Sequence variants of a minibinder against a Eubacterium phage tail assembly protein

The target is a phage tail assembly protein from Eubacterium, or possibly one domain of it.

Target sequence: MSKIIDITNKLAFEDNPRLKIKDTELEIDATAENMLKVMGLVSDRPTAKDVEELCKIIFTDDSKEKLSKMKLSFSDYQKVVMAAVELASGNDDADKNSGE

Starting binder sequence: DENDTPEERATKASRLRTHIILTLMLAKLLANYLEMLLSGGADITPAQAAEIRETARETFRPADRLIAKYDREFGPFN

Folding the sequences together gives this model.
């Protein structure tokens, strides 16, 4: 005999976080599946390819296109990726009870 | 937050831990890249080399701040 358990009320269904740079918003695709892929890249000796794969996972295709068009310096690009991983991790504020 | 349930507190700790781990990965990448430039750059001045090494050291500062927050709020990260 099979059971049906409805857990809809236990789920938040949060929208993907977004990172704003001037007039542009980049969408962070922080699904659990993607975060598992990202954590699989973690190593003590990361390469540029590992960070490229990280960005392919956490940014939507549209957001990657927008980011490419900005032609950011290496330093600025690193700052963007650091902000993106903060958002993807879910650790993005001091006001979690009030903020989104 | 002292009003957090044990589950909420565990979630916050897990999110901060994930953030720290990924930040350390990015900091290690930048440091490794800058050291590769140093090892391959025969025409880098001592002043340029010092600046690059300082930049590499600064890549860990965000992670250090997050680890300090973790230590304060949740106990030793390591």
């Amino acid at each position: 005999m099979s059971k049906i358990i409805d857990i809809t009320n236990k789920l938040a269904f949060e929208d993907n976080p977004r990172l704003k740079i001037k007039d542009t918003e980049l969408e962070i695709d922080a699904t659990a599946e993607n975060m598992l892929k990202v954590m699989g890249l973690v190593s003590d000796r990361p390469t540029a390819k590992d960070v490229e794969e990280l960005c392919k996972i956490i940014f939507t295709d549209d957001s990657k296109e927008k980011l490419s068009k900005m032609k950011l310096s290496f330093s600025d690009y690193q700052k963007v990726v650091m902000a993106a991983v903060e958002l993807a991790s879910g650790n993005d504020d001091a006001d979690k009870n009030s903020g989104e | 937050d002292e009003n957090d349930t044990p589950e909420e507190r565990a979630t916050k700790a897990s999110r901060l831990r994930t953030h720290i781990i990924l930040t350390l990965m990015l900091a290690k990448l930048l440091a490794n890249y800058l050291e590769m430039l140093l090892s391959g750059g025969a025409d880098i001045t001592p002043a340029q080399a010092a600046e690059i090494r300082e930049t590499a050291r600064e890549t860990f500062r965000p992670a250090d701040r997050l680890i300090a927050k973790y230590d304060r709020e949740f106990g030793p990260f390591n």

All structures and binding outcomes described here are computational predictions, not measurements.

(1) The T18I/I21Y/M25L mutant alters three residues on helix 1 of the starting binder, where Thr18 touches target Ser89, Ile21 meets target Met39 and Val42, and Met25 lies against target Leu41, Val42, Pro46 and Asp50. The combination is worth a look because it severely impairs predicted binding. No reliable bound structure emerges. Tyrosine may be too bulky for the space beside Met39 and Val42, but the three effects cannot be separated. The starting design remains the running best.

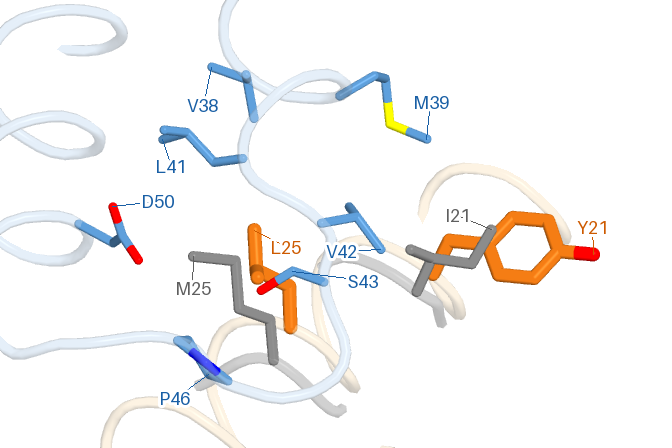
M25L and I21Y are shown near target Met39, Leu41, Val42 and Pro46, with old side chains in gray, new ones in orange and target residues in blue. In every panel, a dashed line is a polar contact in that particular model; a bond that most other predictions lack is treated as absent in the text.

(2) H19F replaces a helix 1 histidine that contacts target Val85, Glu86 and Asn91 and hydrogen-bonds to the last. The mutant's modelled grip on the target is looser than before, and His19 stays. Phe19 reaches the same three residues without the hydrogen bond. A large, wholly nonpolar ring probably sits poorly beside the polar side chains of Glu86 and Asn91.

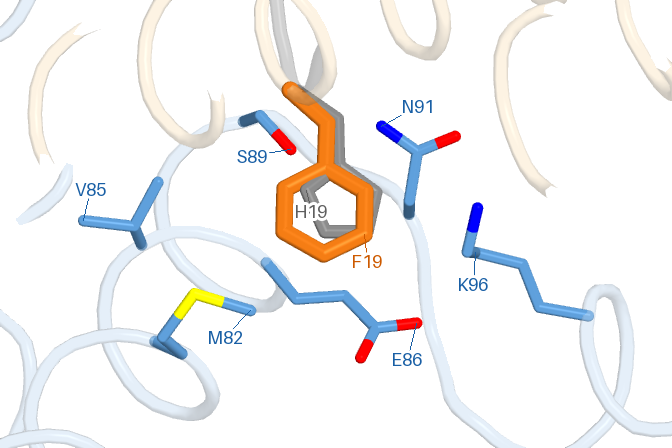
H19F is shown with target Val85, Glu86, Ser89 and Asn91.

(3) L30A shortens a helix 1 leucine that rests against target Phe74. The binder gains predicted affinity, and this mutant becomes the running best. Ala30 still touches Phe74, so the contacts alone do not explain the gain. One possibility is that a methyl group leaves the aromatic ring more room while supporting the helix well.

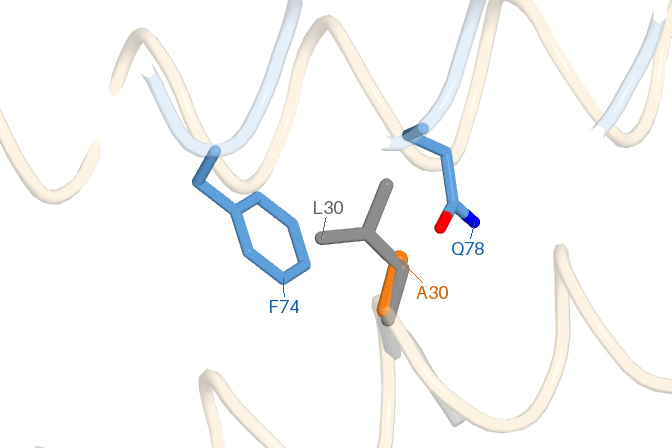
L30A is shown with target Phe74 and Gln78.

(4) P62E replaces a proline in binder helix 2 that contacts target Met82. Against the target, the mutant is predicted to perform far better than the running best, and the replacement is carried forward with L30A. Glu62 keeps the Met82 contact, while binder Thr59 gains a hydrogen bond to target Gln78 and binder Lys28 a salt bridge with target Asp44. Proline lacks the amide hydrogen needed for helical hydrogen bonding, so its removal plausibly lets helix 2 settle more evenly against the target.

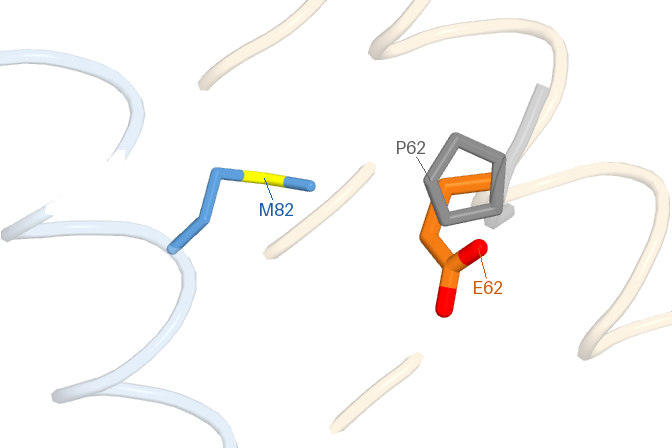
P62E is shown beside target Met82.

(5) L26I changes a helix 1 leucine that nestles among target Val51, Val81, Met82 and Val85 and makes a backbone hydrogen bond to target Gln78. The replacement merits attention because it impairs computed binding, and it is not kept. Ile26 retains the hydrogen bond and leans on Gln78, but loses Val51 from the four nonpolar partners. Since the two side chains are isomers, shape is the likely cause, with branching next to the backbone fitting this site less well.

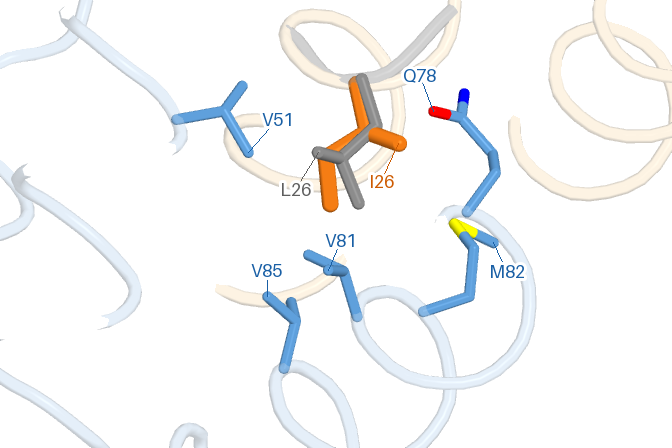
L26I is shown among target Val51, Gln78, Val81, Met82 and Val85.

(6) M25F puts an aromatic ring in place of the helix 1 methionine that contacts target Leu41, Val42, Pro46 and Asp50. The predicted grip is no tighter or looser than before, so Met25 is retained. Phe25 touches the same four residues, although binder Leu26 loses contact with target Val51. The site appears to accept another large hydrophobic side chain without rewarding the extra bulk.

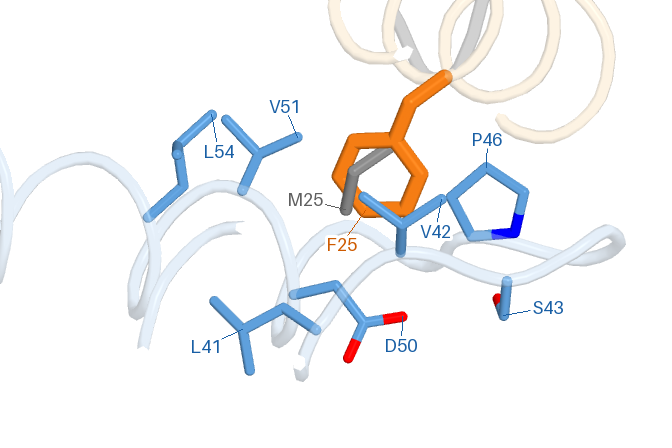
M25F is shown with target Leu41, Val42, Pro46, Asp50 and Val51.

(7) L29G/Y33H/M36D alters the later turns of helix 1. Binder Leu29 contacts target Pro46, Thr47 and Val51, Tyr33 contacts target Phe74, and Met36 has no consistent partner. The mutant gains predicted affinity and becomes the running best, with all three replacements carried forward. Gly29 only grazes the target, His33 touches target Ala48 as well as Phe74, and Asp36 forms a salt bridge with target Arg45. Elsewhere, binder Met25 reaches target Leu54, binder Asn32 meets Arg45, and binder Glu51 hydrogen-bonds to the Phe74 backbone. Binder Thr23, Lys28 and Thr55 lose their respective links to target Met82, Asp44 and Ser75. Smaller side chains may let the helix reseat against the target loop bearing Arg45, helped by the new charge pair, but no single replacement can be credited.

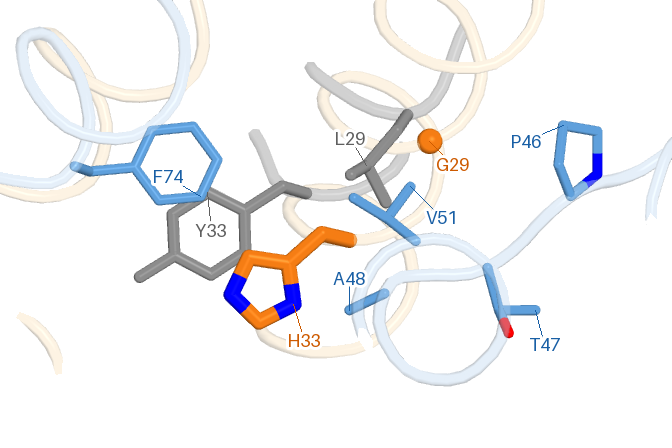
L29G and Y33H are shown with target Pro46, Thr47, Ala48, Val51 and Phe74.

(8) L22D replaces the helix 1 leucine that lies against target Val38, Met39 and Val85. The mutant is predicted to perform far worse than the running best and is set aside. It cannot be placed on the target with confidence. The likely reason is that a carboxylate in this nonpolar patch would have to shed its water without finding a polar partner, while the leucine's packing is also lost.

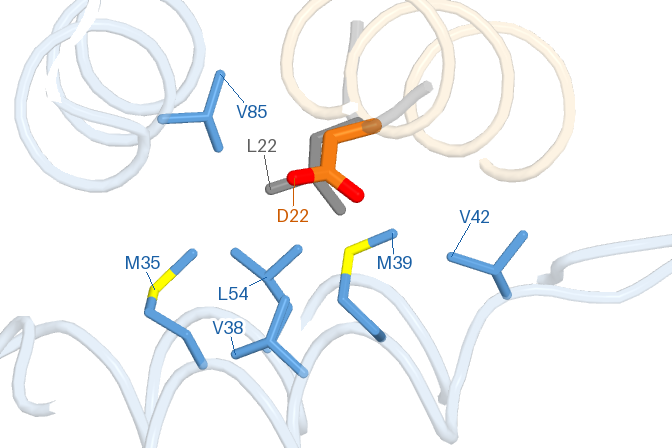
L22D, laid onto the earlier design's pose, is shown with target Val38, Met39, Val42 and Val85.

(9) I52M changes a helix 2 isoleucine that touches target Phe74. The replacement is of interest because it does not appreciably move predicted binding, and Ile52 stays. Met52 also touches Phe74, while binder Glu51 loses its hydrogen bond to that residue's backbone. Either hydrophobic side chain seems able to cover the ring.

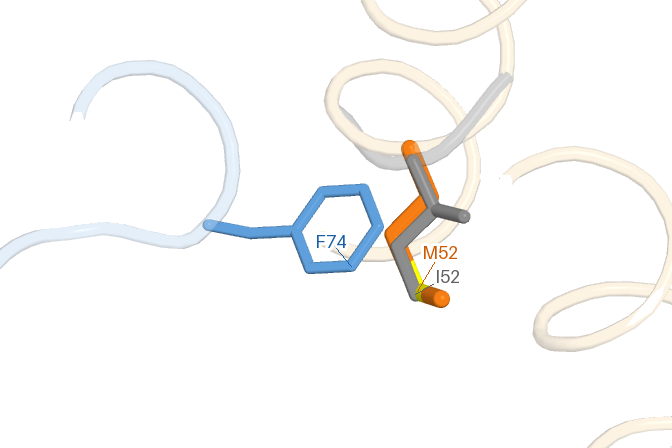
I52M is shown beside target Phe74.

(10) H19Q exchanges the binder histidine that touches target Val85 and Glu86 and hydrogen-bonds to target Asn91. The modelled grip is about as tight as before, and the running best is unchanged. Gln19 keeps the Glu86 contact and the Asn91 hydrogen bond and adds a backbone hydrogen bond to target Ser89. Binder Arg15 trades packing against Asn91 for a backbone hydrogen bond, and target Val85 loses contact with binder positions 19 and 26. Unlike phenylalanine, glutamine presumably preserves the polarity that suits this site.

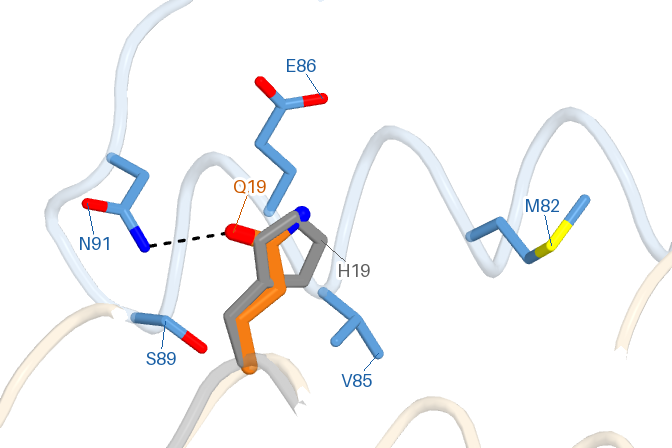
H19Q is shown with target Val85, Glu86, Ser89 and Asn91.

(11) H19S places a much smaller side chain where binder His19 meets target Val85, Glu86 and Asn91. The binder keeps its predicted affinity, and the replacement is not adopted. Ser19 touches only Asn91, without a hydrogen bond, and binder Arg15 loses its contact with that residue. The hydrogen bond therefore looks dispensable, suggesting that the H19F penalty comes from the nonpolar ring itself.

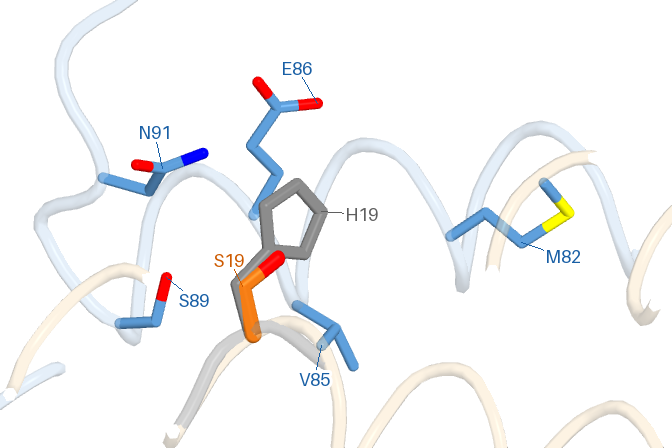
H19S is shown with target Val85, Glu86, Ser89 and Asn91.

(12) R15N replaces a helix 1 arginine that lies along target Ser89, Gly90 and Asn91. The mutant is computed to perform on par with the running best, which keeps Arg15. Asn15 holds all three contacts and adds a hydrogen bond to the Gly90 backbone. Neither length nor positive charge seems necessary here, and the new bond may merely replace one with water.

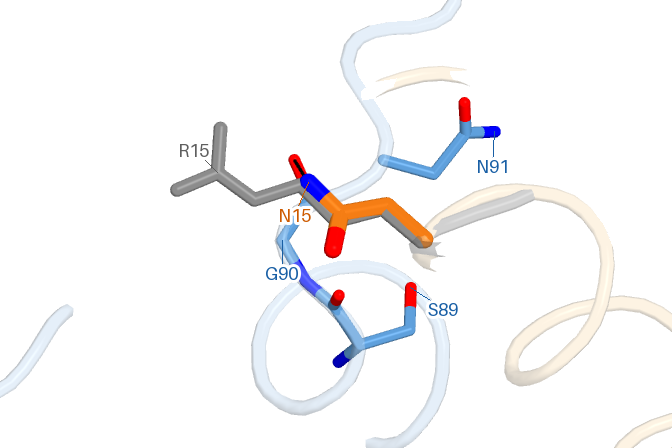
R15N is shown with target Ser89, Gly90 and Asn91.

(13) K28D/N32D/D36E changes three helix 1 residues. Lys28 touches target Pro46, Asn32 contacts target Arg45 and hydrogen-bonds to the Pro46 backbone, and Asp36 pairs with Arg45. The combination is notable for leaving predicted binding about where it is, and it is not carried forward. Asp28 still touches Pro46, Asp32 shifts to target Thr47 and bonds to the backbone of target Ala48, and Glu36 has no lasting contact. Binder Met25 gains target Val51, whereas binder His33 loses Ala48 and binder Glu35 loses its salt bridge with Arg45. Gains and losses may cancel, or the Arg45 salt bridges may contribute little.

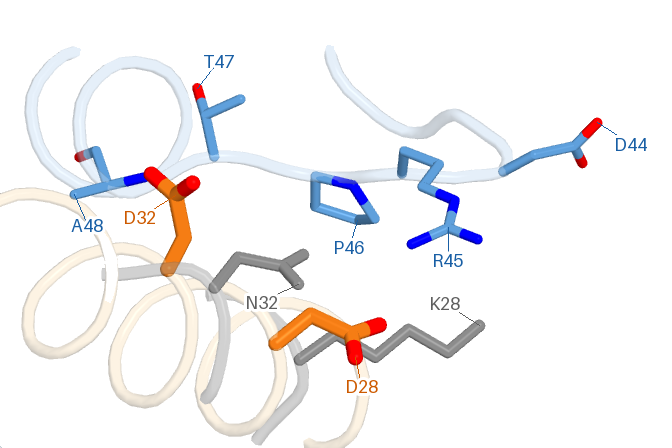
N32D and K28D are shown with target Asp44, Arg45, Pro46, Thr47 and Ala48.

(14) G29S adds a small side chain to the helix 1 glycine that brushes target Pro46, Thr47, Ala48 and Val51. The expected grip is neither tighter nor looser, and Gly29 remains. Ser29 rests against Pro46 and Thr47. There appears to be room for a small residue, but little to gain from these contacts.

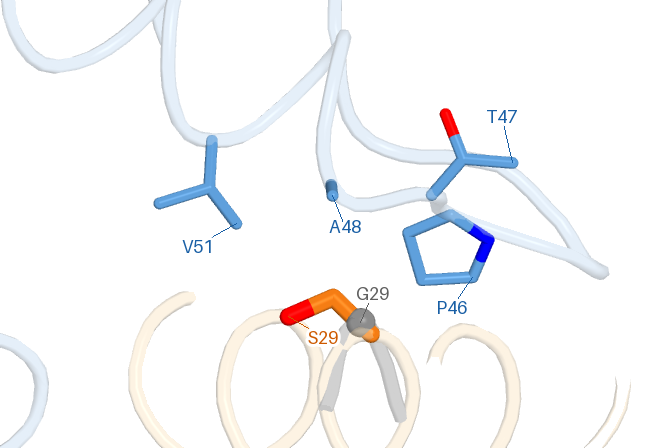
G29S is shown with target Pro46, Thr47, Ala48 and Val51.

(15) E62R reverses the charge of the helix 2 residue that contacts target Met82. The mutant keeps its computed affinity, and the running best retains Glu62. Arg62 still touches Met82 and adds a salt bridge with target Glu86. That opposite charges serve about equally well supports the inference that P62E helps mainly by removing proline.

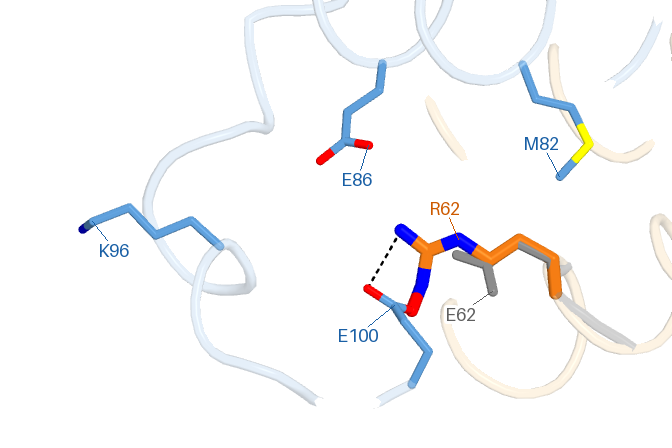
E62R is shown with target Met82, Glu86, Lys96 and Glu100.

(16) K28E reverses the charge of the helix 1 lysine that touches target Pro46. The mutant is predicted to perform on a level with the running best, and Lys28 stays. Glu28 makes the same contact. Together with the mutant containing K28D, this suggests that charge matters little at this position.

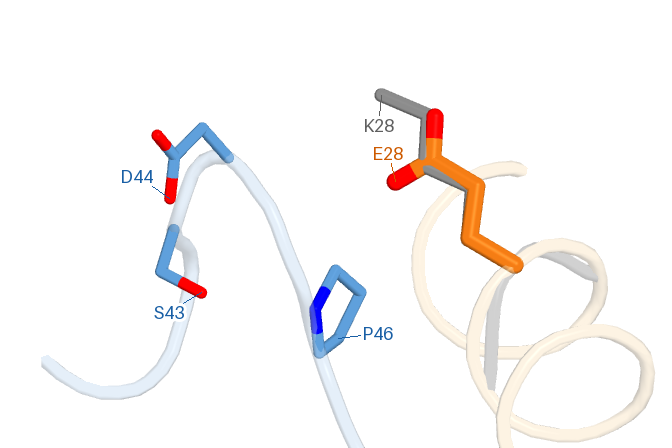
K28E is shown with target Ser43, Asp44 and Pro46.

(17) L22E/E62I/R65G spans both binder helices. Leu22 contacts target Val38, Met39 and Val85, Glu62 touches target Met82, and Arg65 forms a salt bridge with target Asp93. The combination is instructive because it greatly impairs predicted binding, and it is discarded. No dependable model of the complex results. By analogy with L22D, an acid at position 22 is the probable cause, although the other replacements remove a charge pair and could weaken helix 2.

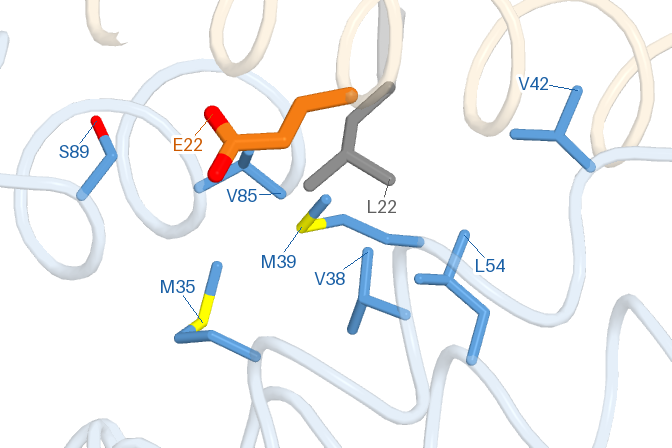
L22E is shown with target Val38, Met39, Val42 and Val85.

The best design overall is mutant 7, which carries L29G/L30A/Y33H/M36D/P62E. Its interface is modelled with confidence, and it is predicted to bind far better than the starting design.

Final binder sequence: DENDTPEERATKASRLRTHIILTLMLAKGAANHLEDLLSGGADITPAQAAEIRETARETFREADRLIAKYDREFGPFN

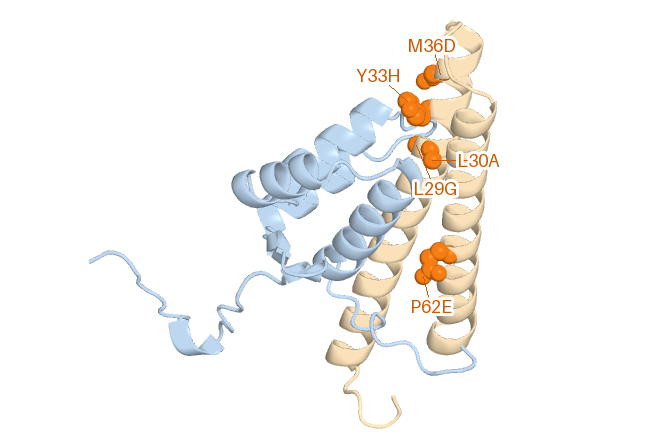
The whole final complex is shown with the target in pale blue, the binder in pale orange and the side chains that differ from the start as orange spheres.

The predictions favor a binder whose helix 1 presents a hydrophobic face, formed by Ile21, Leu22, Met25 and Leu26, to target Val38, Met39, Leu41, Val42, Val51, Val81, Met82 and Val85. Leucine suits positions 22 and 26, while position 25 accepts methionine or phenylalanine. Near target Phe74, alanine is preferred to leucine at binder position 30, and isoleucine or methionine serves at 52. Binder Gly29, His33 and Asp36 are favored as a group, with serine also tolerated at 29. Binder position 19 does best with a polar residue such as histidine, glutamine or serine, position 15 takes arginine or asparagine, and positions 28 and 62 accept either charge.

In the binder, the predictions argue against an acid at 22, isoleucine at 26, phenylalanine at 19, proline at 62 and the T18I/I21Y/M25L combination. An extra hydrogen bond or salt bridge at the edge of the interface brings no clear predicted gain by itself. Well-fitted nonpolar packing and a regular helix 2 appear to matter more.